The target is the bacterial ribonuclease VapC.

Target sequence: MTFLLDTNVISEGFRRFPDHNVIDWLDEVPEESTFISAVTVGEVRKGIEKLPLGRRRRNLEVWLVESLVPRFEGRILAVDAAVADLWGRTLAACQANGRPVDPIDTQIGATALCYELTLATRNLADFAPMGVELFNPWGVEA

Starting antibody Fv, with heavy and light chains each numbered sequentially: VH: QVQLVQSGAEVKKPGASVKVSCKAFGYFFAYRHLHWVRQAPGQGLEWVGWIQPIYGITNYAQKFQGRVTMTRDTSISTAYMELSRLRSDDTAVYYCARARGKDKSLDIWGQGTMVTVSS VL: DIQMTQSPSSVSASVGDRVTIACRASESISKSTNWYQQRPGKAPQLLIYAASSLESGVPSRFSGSGSGTDFTLTINSLQPEDFATYYCQQDYTYTFTFGGGTKLEIK

In silico complex, binder last:
């Protein structure tokens, strides 16, 4: 089984005491079976830029450049024409069905659909209208 | 497969410094706290401190404030503990140990590094 | 800091015996107590976390109990490999504290 990791899964490692279900799952899934969207790199950078200048910001920036991006080399998926076409179709279909979705989330969802990946996320409800296969590594919440 | 491998034994004179390394294998090093615990010969376990590798944030036992520095390099999954102004009563085995996220138990331990401080 | 007081400091027992080791916290720590085994010449190993949860791979003859200030580790039907030193440890605060240890000796 192959996964697209949503930004909130990556960001769990930023917490002082990350949820061990998530971190244990990340350690157990084969590294080669995990992917991230280029949008996730952008969202992580955006979060770093919002932090005040200081040690936390500097350390996250170094980690992003020297650890995260190199770890996922070859497994960072671009929003190319095929993904963008599916994004537009998905966004329009959700709006037409009275279930509007966030355009950034829809780019991530469309990436997972296009590459036939299971989307690992905390926010199952945000992606449910898109018809993407979902997994919540925080464990059973339903 | 998950393991912590520490640097070799050290012999130091009083007043010197020592730097012990701890390399992690088989898990996301940046995402879990790493602790240092020491044990003097014939004595119990004594907590030295922890580091959160993603940020480099540390918390030291009051006894070691001002003498211990914990660092890491996430690109090589390695943590370091440096103890300065060594005394004979710093002679101990120094362990690194991985914290389980929220429950904070120490589930994986390194093999230990003997540091001997003698004149 | 929260002090963890272990008793007894040592105990002699035979293979097949039941042994109970006590640990008392200086203030209430809910279930935030872990237990470690250290065999001679080896690194400590986690046995019990969250007062009563058995770590993976630990034999069922080990059990933990307690909440608040009073905690116990029980070993049923001692085996030769159980002769070691046992430590309790609190993780209620960000500043960890170990108990003084209990050395379990054969005979």
């Amino acid at each position: 089984m192959t996964f697209l990791l949503d930004t909130n899964v990556i960001s769990e490692g930023f917490r002082r005491f990350p949820d061990h279900n998530v971190i244990d799952w990340l350690d157990e899934v084969p590294e080669e079976s995990t992917f991230i969207s280029a949008v996730t790199v952008g969202e992580v950078r955006k979060g770093i830029e919002k932090l005040p200048l200081g040690r936390r910001r500097r350390n996250l920036e170094v980690w992003l450049v020297e650890s995260l991006v190199p770890r996922f080399e070859g497994r960072i998926l671009a929003v190319d024409a095929a993904v963008a076409d599916l994004w537009g179709r998905t966004l329009a279909a959700c709006q037409a069905n009275g279930r509007p979705v966030d355009p950034i989330d829809t780019q991530i969802g469309a990436t997972a659909l296009c590459y036939e990946l299971t989307l690992a996320t905390r926010n199952l409800a945000d992606f449910a209208p898109m018809g993407v296969e979902l997994f919540n590594p925080w464990g059973v919440e339903a | 497969q998950v393991q912590l491998v520490q640097s070799g034994a050290e012999v130091k004179k009083p007043g010197a410094s020592v730097k012990v390394s701890c390399k992690a294998f088989g898990y996301f090093f940046a995402y879990r706290h790493l602790h240092w615990v020491r044990q003097a010969p014939g004595q119990g376990l004594e907590w030295v401190g922890w580091i959160q590798p993603i940020y480099g944030i540390t918390n030291y036992a009051q006894k070691f404030q001002g003498r211990v520095t914990m660092t890491r390099d996430t690109s090589i999954s390695t943590a370091y503990m440096e103890l300065s102004r060594l005394r004979s009563d710093d002679t101990a085995v120094y362990y690194c140990a991985r914290a389980r996220g929220k429950d904070k138990s120490l589930d994986i331990w390194g093999q230990g590094t003997m540091v001997t401080v003698s004149s | 800091d929260i002090q963890m007081t272990q008793s007894p400091s040592s105990v002699s027992a035979s293979v097949g015996d039941r042994v109970t080791i006590a640990c008392r916290a200086s203030e209430s720590i809910s279930k935030s107590t872990n237990w470690y085994q250290q065999r001679p010449g080896k690194a400590p190993q986690l046995l019990i976390y969250a007062a009563s949860s058995l770590e993976s791979g630990v034999p069922s003859r080990f059990s933990g109990s307690g909440s608040g200030t009073d905690f116990t580790l029980t070993i049923n039907s001692l085996q030769p490999e159980d002769f070691a030193t046992y430590y309790c440890q609190q993780d209620y605060t960000y500043t960890f504290t170990f108990g003084g240890g209990t050395k379990l000796e054969i005979k």

All structures and binding outcomes here are a model's predictions, and none has been measured.

## Candidate 1: heavy Ile54→Leu

Heavy Ile54, in CDR-H2, rests against a hydrophobic patch formed by the target's Phe14, Leu60 and Trp63. Leucine here is predicted to disfavor binding, so the starting design remains the parent sequence. The model cannot place this variant confidently. Since the two side chains differ only in branching, the patch is probably sensitive to shape.

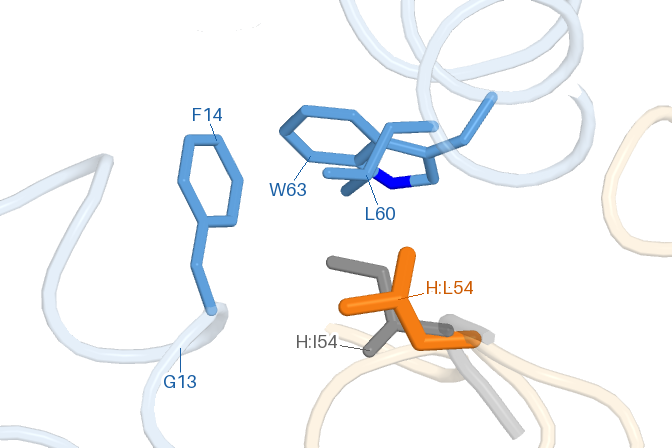
Heavy Ile54→Leu, with the old side chain in gray, the new one in orange, and target Gly13, Phe14, Leu60 and Trp63 in blue. Throughout, dashed lines are the polar contacts of just the one model drawn; a bond that most other predictions lack is treated as absent in the text.

## Candidate 2: heavy Lys102→Tyr

Heavy Lys102, in CDR-H3, only grazes the target's Phe17, Pro18, Asp19 and His20. With tyrosine, predicted affinity decreases, and lysine stays. No reliable bound structure emerges, and the faint original contacts do not explain the loss.

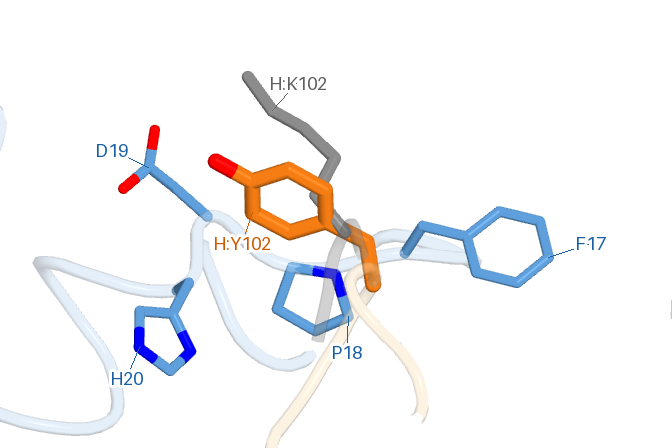
Heavy Lys102→Tyr beside target Phe17, Pro18, Asp19 and His20.

## Candidate 3: heavy Ile57→Asp

Heavy Ile57, in CDR-H2, has no consistent contact with the target. According to the model, aspartate greatly enhances binding, and this candidate becomes the parent sequence.

Heavy Asp57 lies against target Arg56 and forms a salt bridge with it. A few contacts disappear elsewhere, including a hydrogen bond from heavy Tyr55 to that same arginine. Turning an idle hydrophobic residue into a charge partner apparently outweighs them.

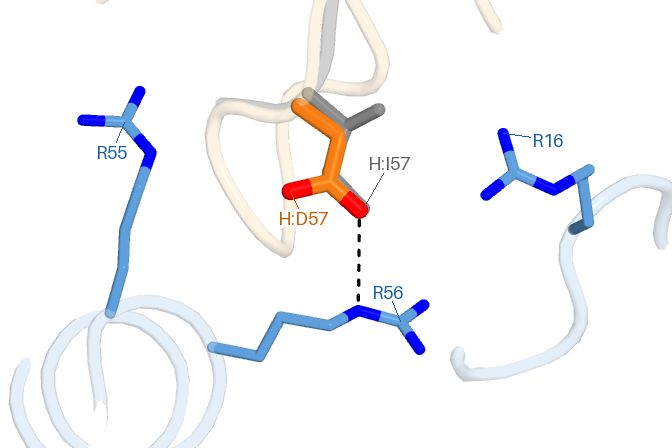
Heavy Ile57→Asp with target Arg16, Arg55 and Arg56.

## Candidate 4: light Tyr94→Glu

Light Tyr94, in CDR-L3, leans on target Phe17. Where glutamate replaces it, modelled affinity climbs, and the mutation joins the parent sequence. Light Glu94 still touches Phe17 and adds a salt bridge to target Arg16, so the gain likely comes from matching another positive charge.

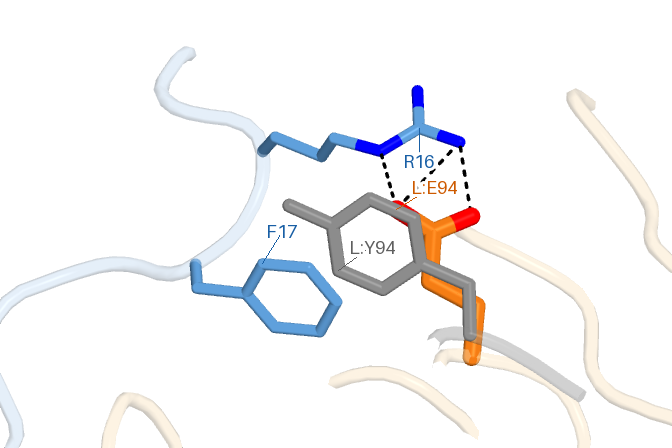
Light Tyr94→Glu next to target Arg16 and Phe17.

## Candidate 5: heavy Asp57→Ser

In the current parent sequence, heavy Asp57 forms salt bridges with both Arg55 and Arg56 of the target. Swap in serine and the antibody ends up a weaker binder in the prediction, so aspartate stays.

Serine makes no lasting contact, and new interactions elsewhere, such as a salt bridge from heavy Arg100 to target Asp24, do not compensate. With isoleucine and serine both trailing aspartate, this position seems to need negative charge, beyond mere polarity.

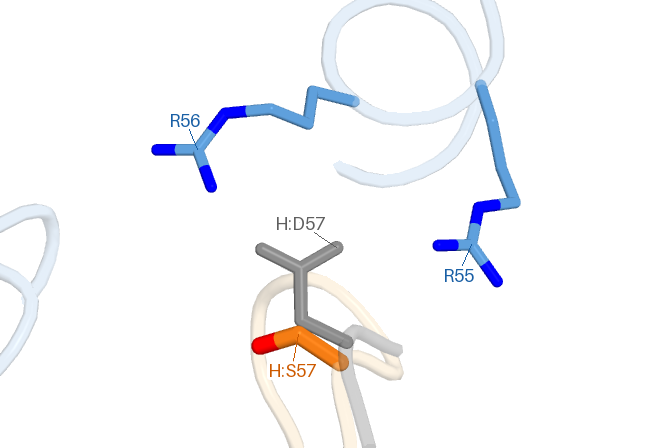
Heavy Asp57→Ser with target Arg55 and Arg56.

## Candidate 6: heavy Arg32→Lys

Heavy Arg32, in CDR-H1, grips a target helix: it sits against Ile23, hydrogen-bonds to that residue's backbone, and forms salt bridges with Asp24 and Asp27. If you put lysine here, predicted binding goes down sharply, and the mutation is dropped.

Lysine keeps the packing and salt bridges but loses the hydrogen bond. Nearby contacts also rearrange, with heavy Tyr27 and Phe28 letting go of target Asp27. Arginine's flat guanidinium group, which donates hydrogen bonds in several directions, may hold the loop in a way that charge alone cannot.

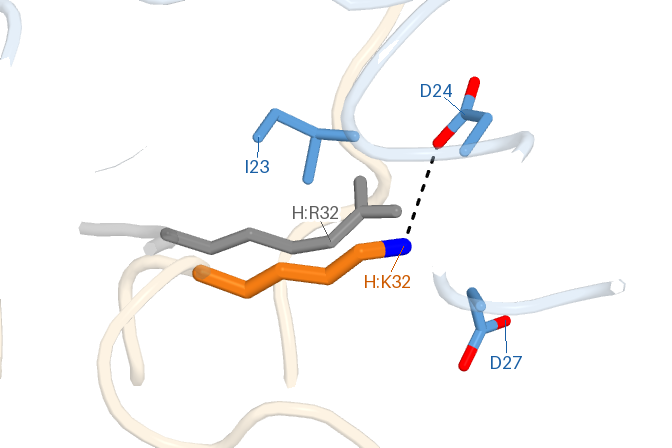
Heavy Arg32→Lys beside target Ile23, Asp24 and Asp27.

## Candidate 7: heavy Tyr31→Val

Heavy Tyr31, in CDR-H1, nestles among the target's Gly13, Ile23, Leu26 and Trp63 and hydrogen-bonds to the backbone of its Ile10. Valine in this position is predicted to strongly disfavor binding, so tyrosine remains. The model settles on no clear complex. Valine is presumably too short to fill the space, and it has no hydroxyl to offer the backbone.

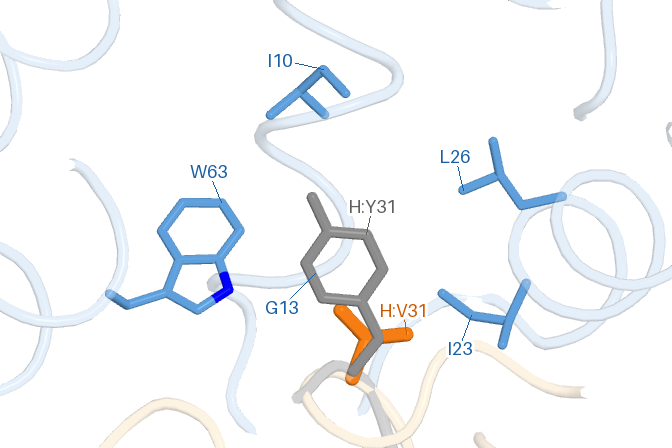
Heavy Tyr31→Val among target Ile10, Gly13, Ile23, Leu26 and Trp63.

## Candidate 8: heavy Tyr55→Glu

Heavy Tyr55, in CDR-H2, lies against the target's Phe14, Arg56 and Leu60. It hydrogen-bonds to the Phe14 backbone, while its own backbone bonds to target Arg55 and Asn59. With glutamate, affinity is expected to decrease steeply, and the parent sequence is unchanged.

Glutamate forms a salt bridge with Arg56 but gives up Phe14 and Arg55, and heavy Asp57 loses its own bridge to Arg56. The two acids may be competing for one arginine, leaving little to offset the missing ring.

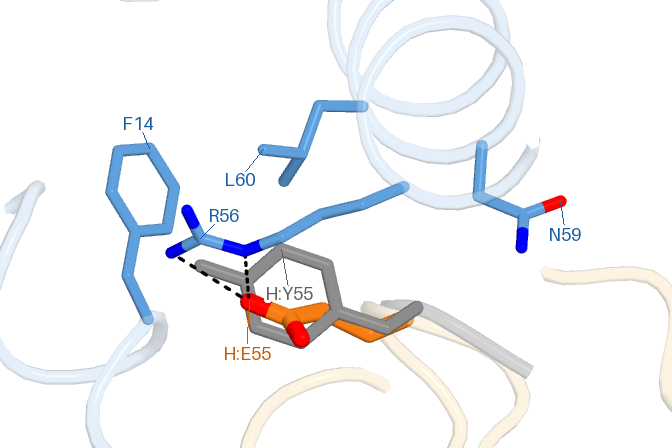
Heavy Tyr55→Glu with target Phe14, Arg56, Asn59 and Leu60.

## Candidate 9: heavy Arg32→Tyr

This mutation returns to heavy Arg32, the partner of target Ile23, Asp24 and Asp27. From what the model says, tyrosine greatly diminishes binding, so arginine stays. There is no dependable structure to inspect, but a neutral ring cannot form salt bridges. Together with the lysine result, this suggests that both charge and geometry matter.

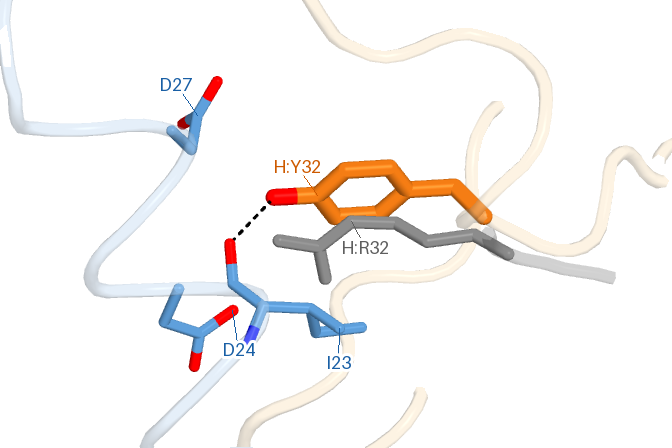
Heavy Arg32→Tyr near target Ile23, Asp24 and Asp27.

## Candidate 10: heavy Tyr55→Leu

Heavy Tyr55 again starts out spanning the target's Phe14, Arg56 and Leu60. Where leucine takes its place, computed affinity slips, and tyrosine is retained. Leucine keeps contact with target Arg56, Asn59 and Leu60 but, like glutamate, loses Phe14 and Arg55. Hydrophobicity seems to do only part of the job, with the rest needing a longer side chain that can donate a hydrogen bond.

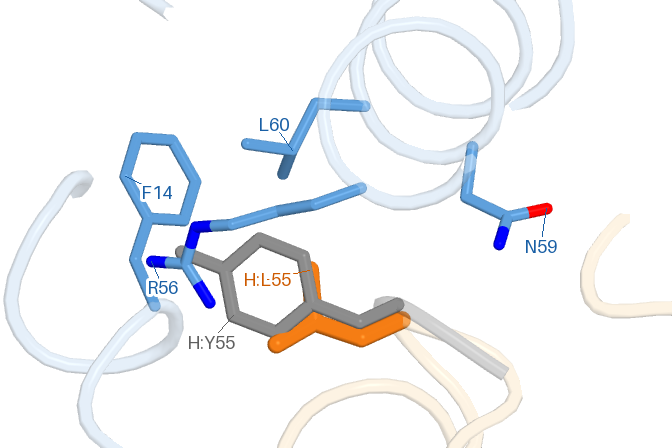
Heavy Tyr55→Leu with target Phe14, Arg56, Asn59 and Leu60.

## Candidate 11: heavy His33→Tyr

Heavy His33, in CDR-H1, touches target Phe17 and hydrogen-bonds to the backbone of target Arg16. Swap in tyrosine and the antibody is predicted to bind much like the parent sequence, which keeps histidine.

Tyrosine preserves the hydrogen bond, though neither it nor light Glu94 now rests on Phe17. Heavy Arg32 also loses its bond to the target's Ile23 backbone, which suggests that this bond alone does not explain the lysine result.

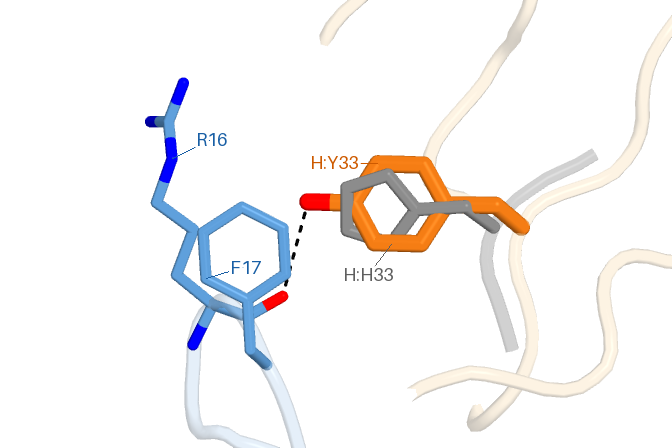
Heavy His33→Tyr beside target Arg16 and Phe17.

## Candidate 12: heavy Phe28→Trp

Heavy Phe28, in CDR-H1, contacts the target's Leu26 and Arg71, and its backbone hydrogen-bonds to target Asp27. If you make it tryptophan, predicted binding goes up, and the mutation enters the parent sequence.

The larger ring keeps those contacts, extends over target Asp27, Leu68 and Phe72, and hydrogen-bonds to the Leu26 backbone. Fuller coverage of this helical surface probably explains the gain, even though heavy His33 loses its bond to target Arg16.

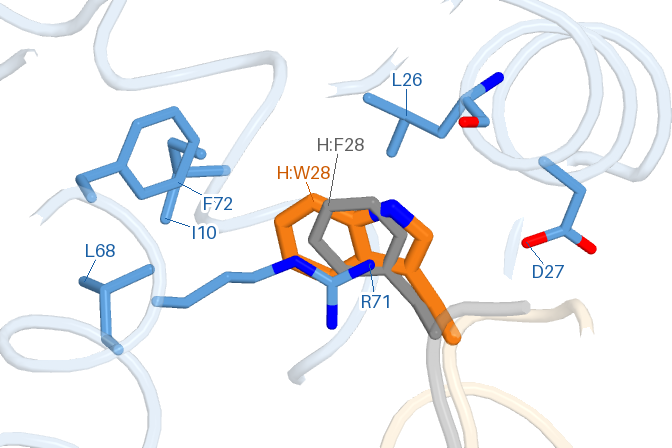
Heavy Phe28→Trp among target Leu26, Asp27, Leu68, Arg71 and Phe72.

## Candidate 13: heavy Gly101→Val

Heavy Gly101, in CDR-H3, has no side chain and just brushes target Phe17. Valine here favors binding in the model and is carried into the parent sequence.

It meets the target's Pro18, His20 and Ile23, where a loop runs into a helix, and heavy Lys102 now settles against His20. Some contacts fade elsewhere, including that of heavy Ala30 with target Trp63. The benefit likely comes from covering unused surface, and perhaps from stiffening CDR-H3.

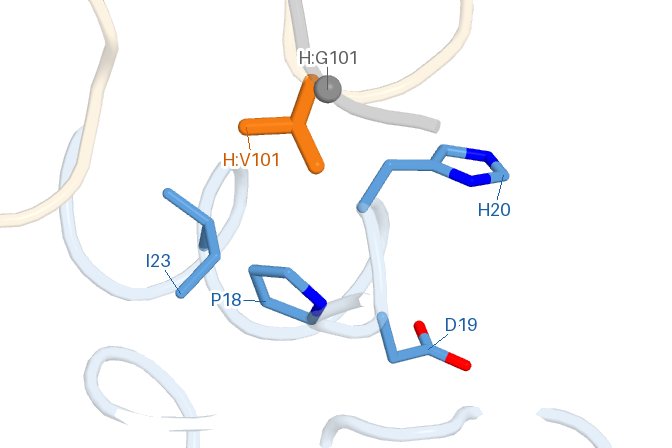
Heavy Gly101→Val with target Pro18, Asp19, His20 and Ile23.

## Candidate 14: heavy Tyr55→Trp

Heavy Tyr55 still covers the target's Phe14, Arg56 and Leu60 and bonds to the Phe14 backbone. With tryptophan, affinity is expected to stay about the same, so the parent sequence stands.

Tryptophan reproduces tyrosine's contacts and also reaches target Leu51, to no evident advantage. Unlike glutamate and leucine, both aromatic residues touch Phe14 and hydrogen-bond to it, which appears to be what this position rewards.

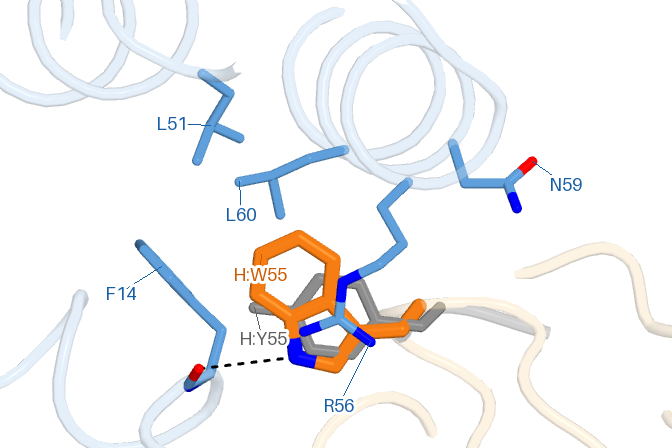
Heavy Tyr55→Trp with target Phe14, Leu51, Arg56, Asn59 and Leu60.

## What VapC wants from a binder

The best design is candidate 13, carrying heavy Phe28→Trp + heavy Ile57→Asp + heavy Gly101→Val + light Tyr94→Glu. It is predicted to bind far better than the start, with a confidently modelled interface.

Final sequence: VH: QVQLVQSGAEVKKPGASVKVSCKAFGYWFAYRHLHWVRQAPGQGLEWVGWIQPIYGDTNYAQKFQGRVTMTRDTSISTAYMELSRLRSDDTAVYYCARARVKDKSLDIWGQGTMVTVSS VL: DIQMTQSPSSVSASVGDRVTIACRASESISKSTNWYQQRPGKAPQLLIYAASSLESGVPSRFSGSGSGTDFTLTINSLQPEDFATYYCQQDYTETFTFGGGTKLEIK

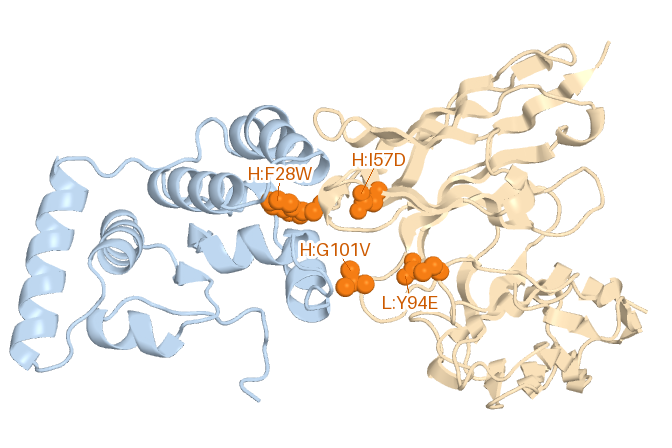
The final complex, with the target in pale blue, the binder in pale orange, and side chains that differ from the start as orange spheres.

The predictions favor an interface carried by the heavy chain, mostly against the target's helices. In CDR-H1, they favor a broad ring at heavy Trp28, a ring with a backbone-reaching hydroxyl at heavy Tyr31, and heavy Arg32 opposite target Asp24 and Asp27.

In CDR-H2, they favor β-branched heavy Ile54 on the hydrophobic patch, an aromatic hydrogen-bond donor at heavy 55, and an acid at heavy 57 facing target Arg55 and Arg56. In CDR-H3, compact, hydrophobic heavy Val101 covers the surface around target His20. Light Glu94 helps when introduced, although its salt bridge is not among the final model's contacts, so its lasting role is less certain.

The predictions argue against shrinking the tyrosines at heavy 31 and 55, removing the charge at heavy 57, or putting tyrosine at heavy 32 or 102. Even conservative mutations deserve caution, since heavy Ile54→Leu and heavy Arg32→Lys preserve the general chemistry and still weaken predicted binding.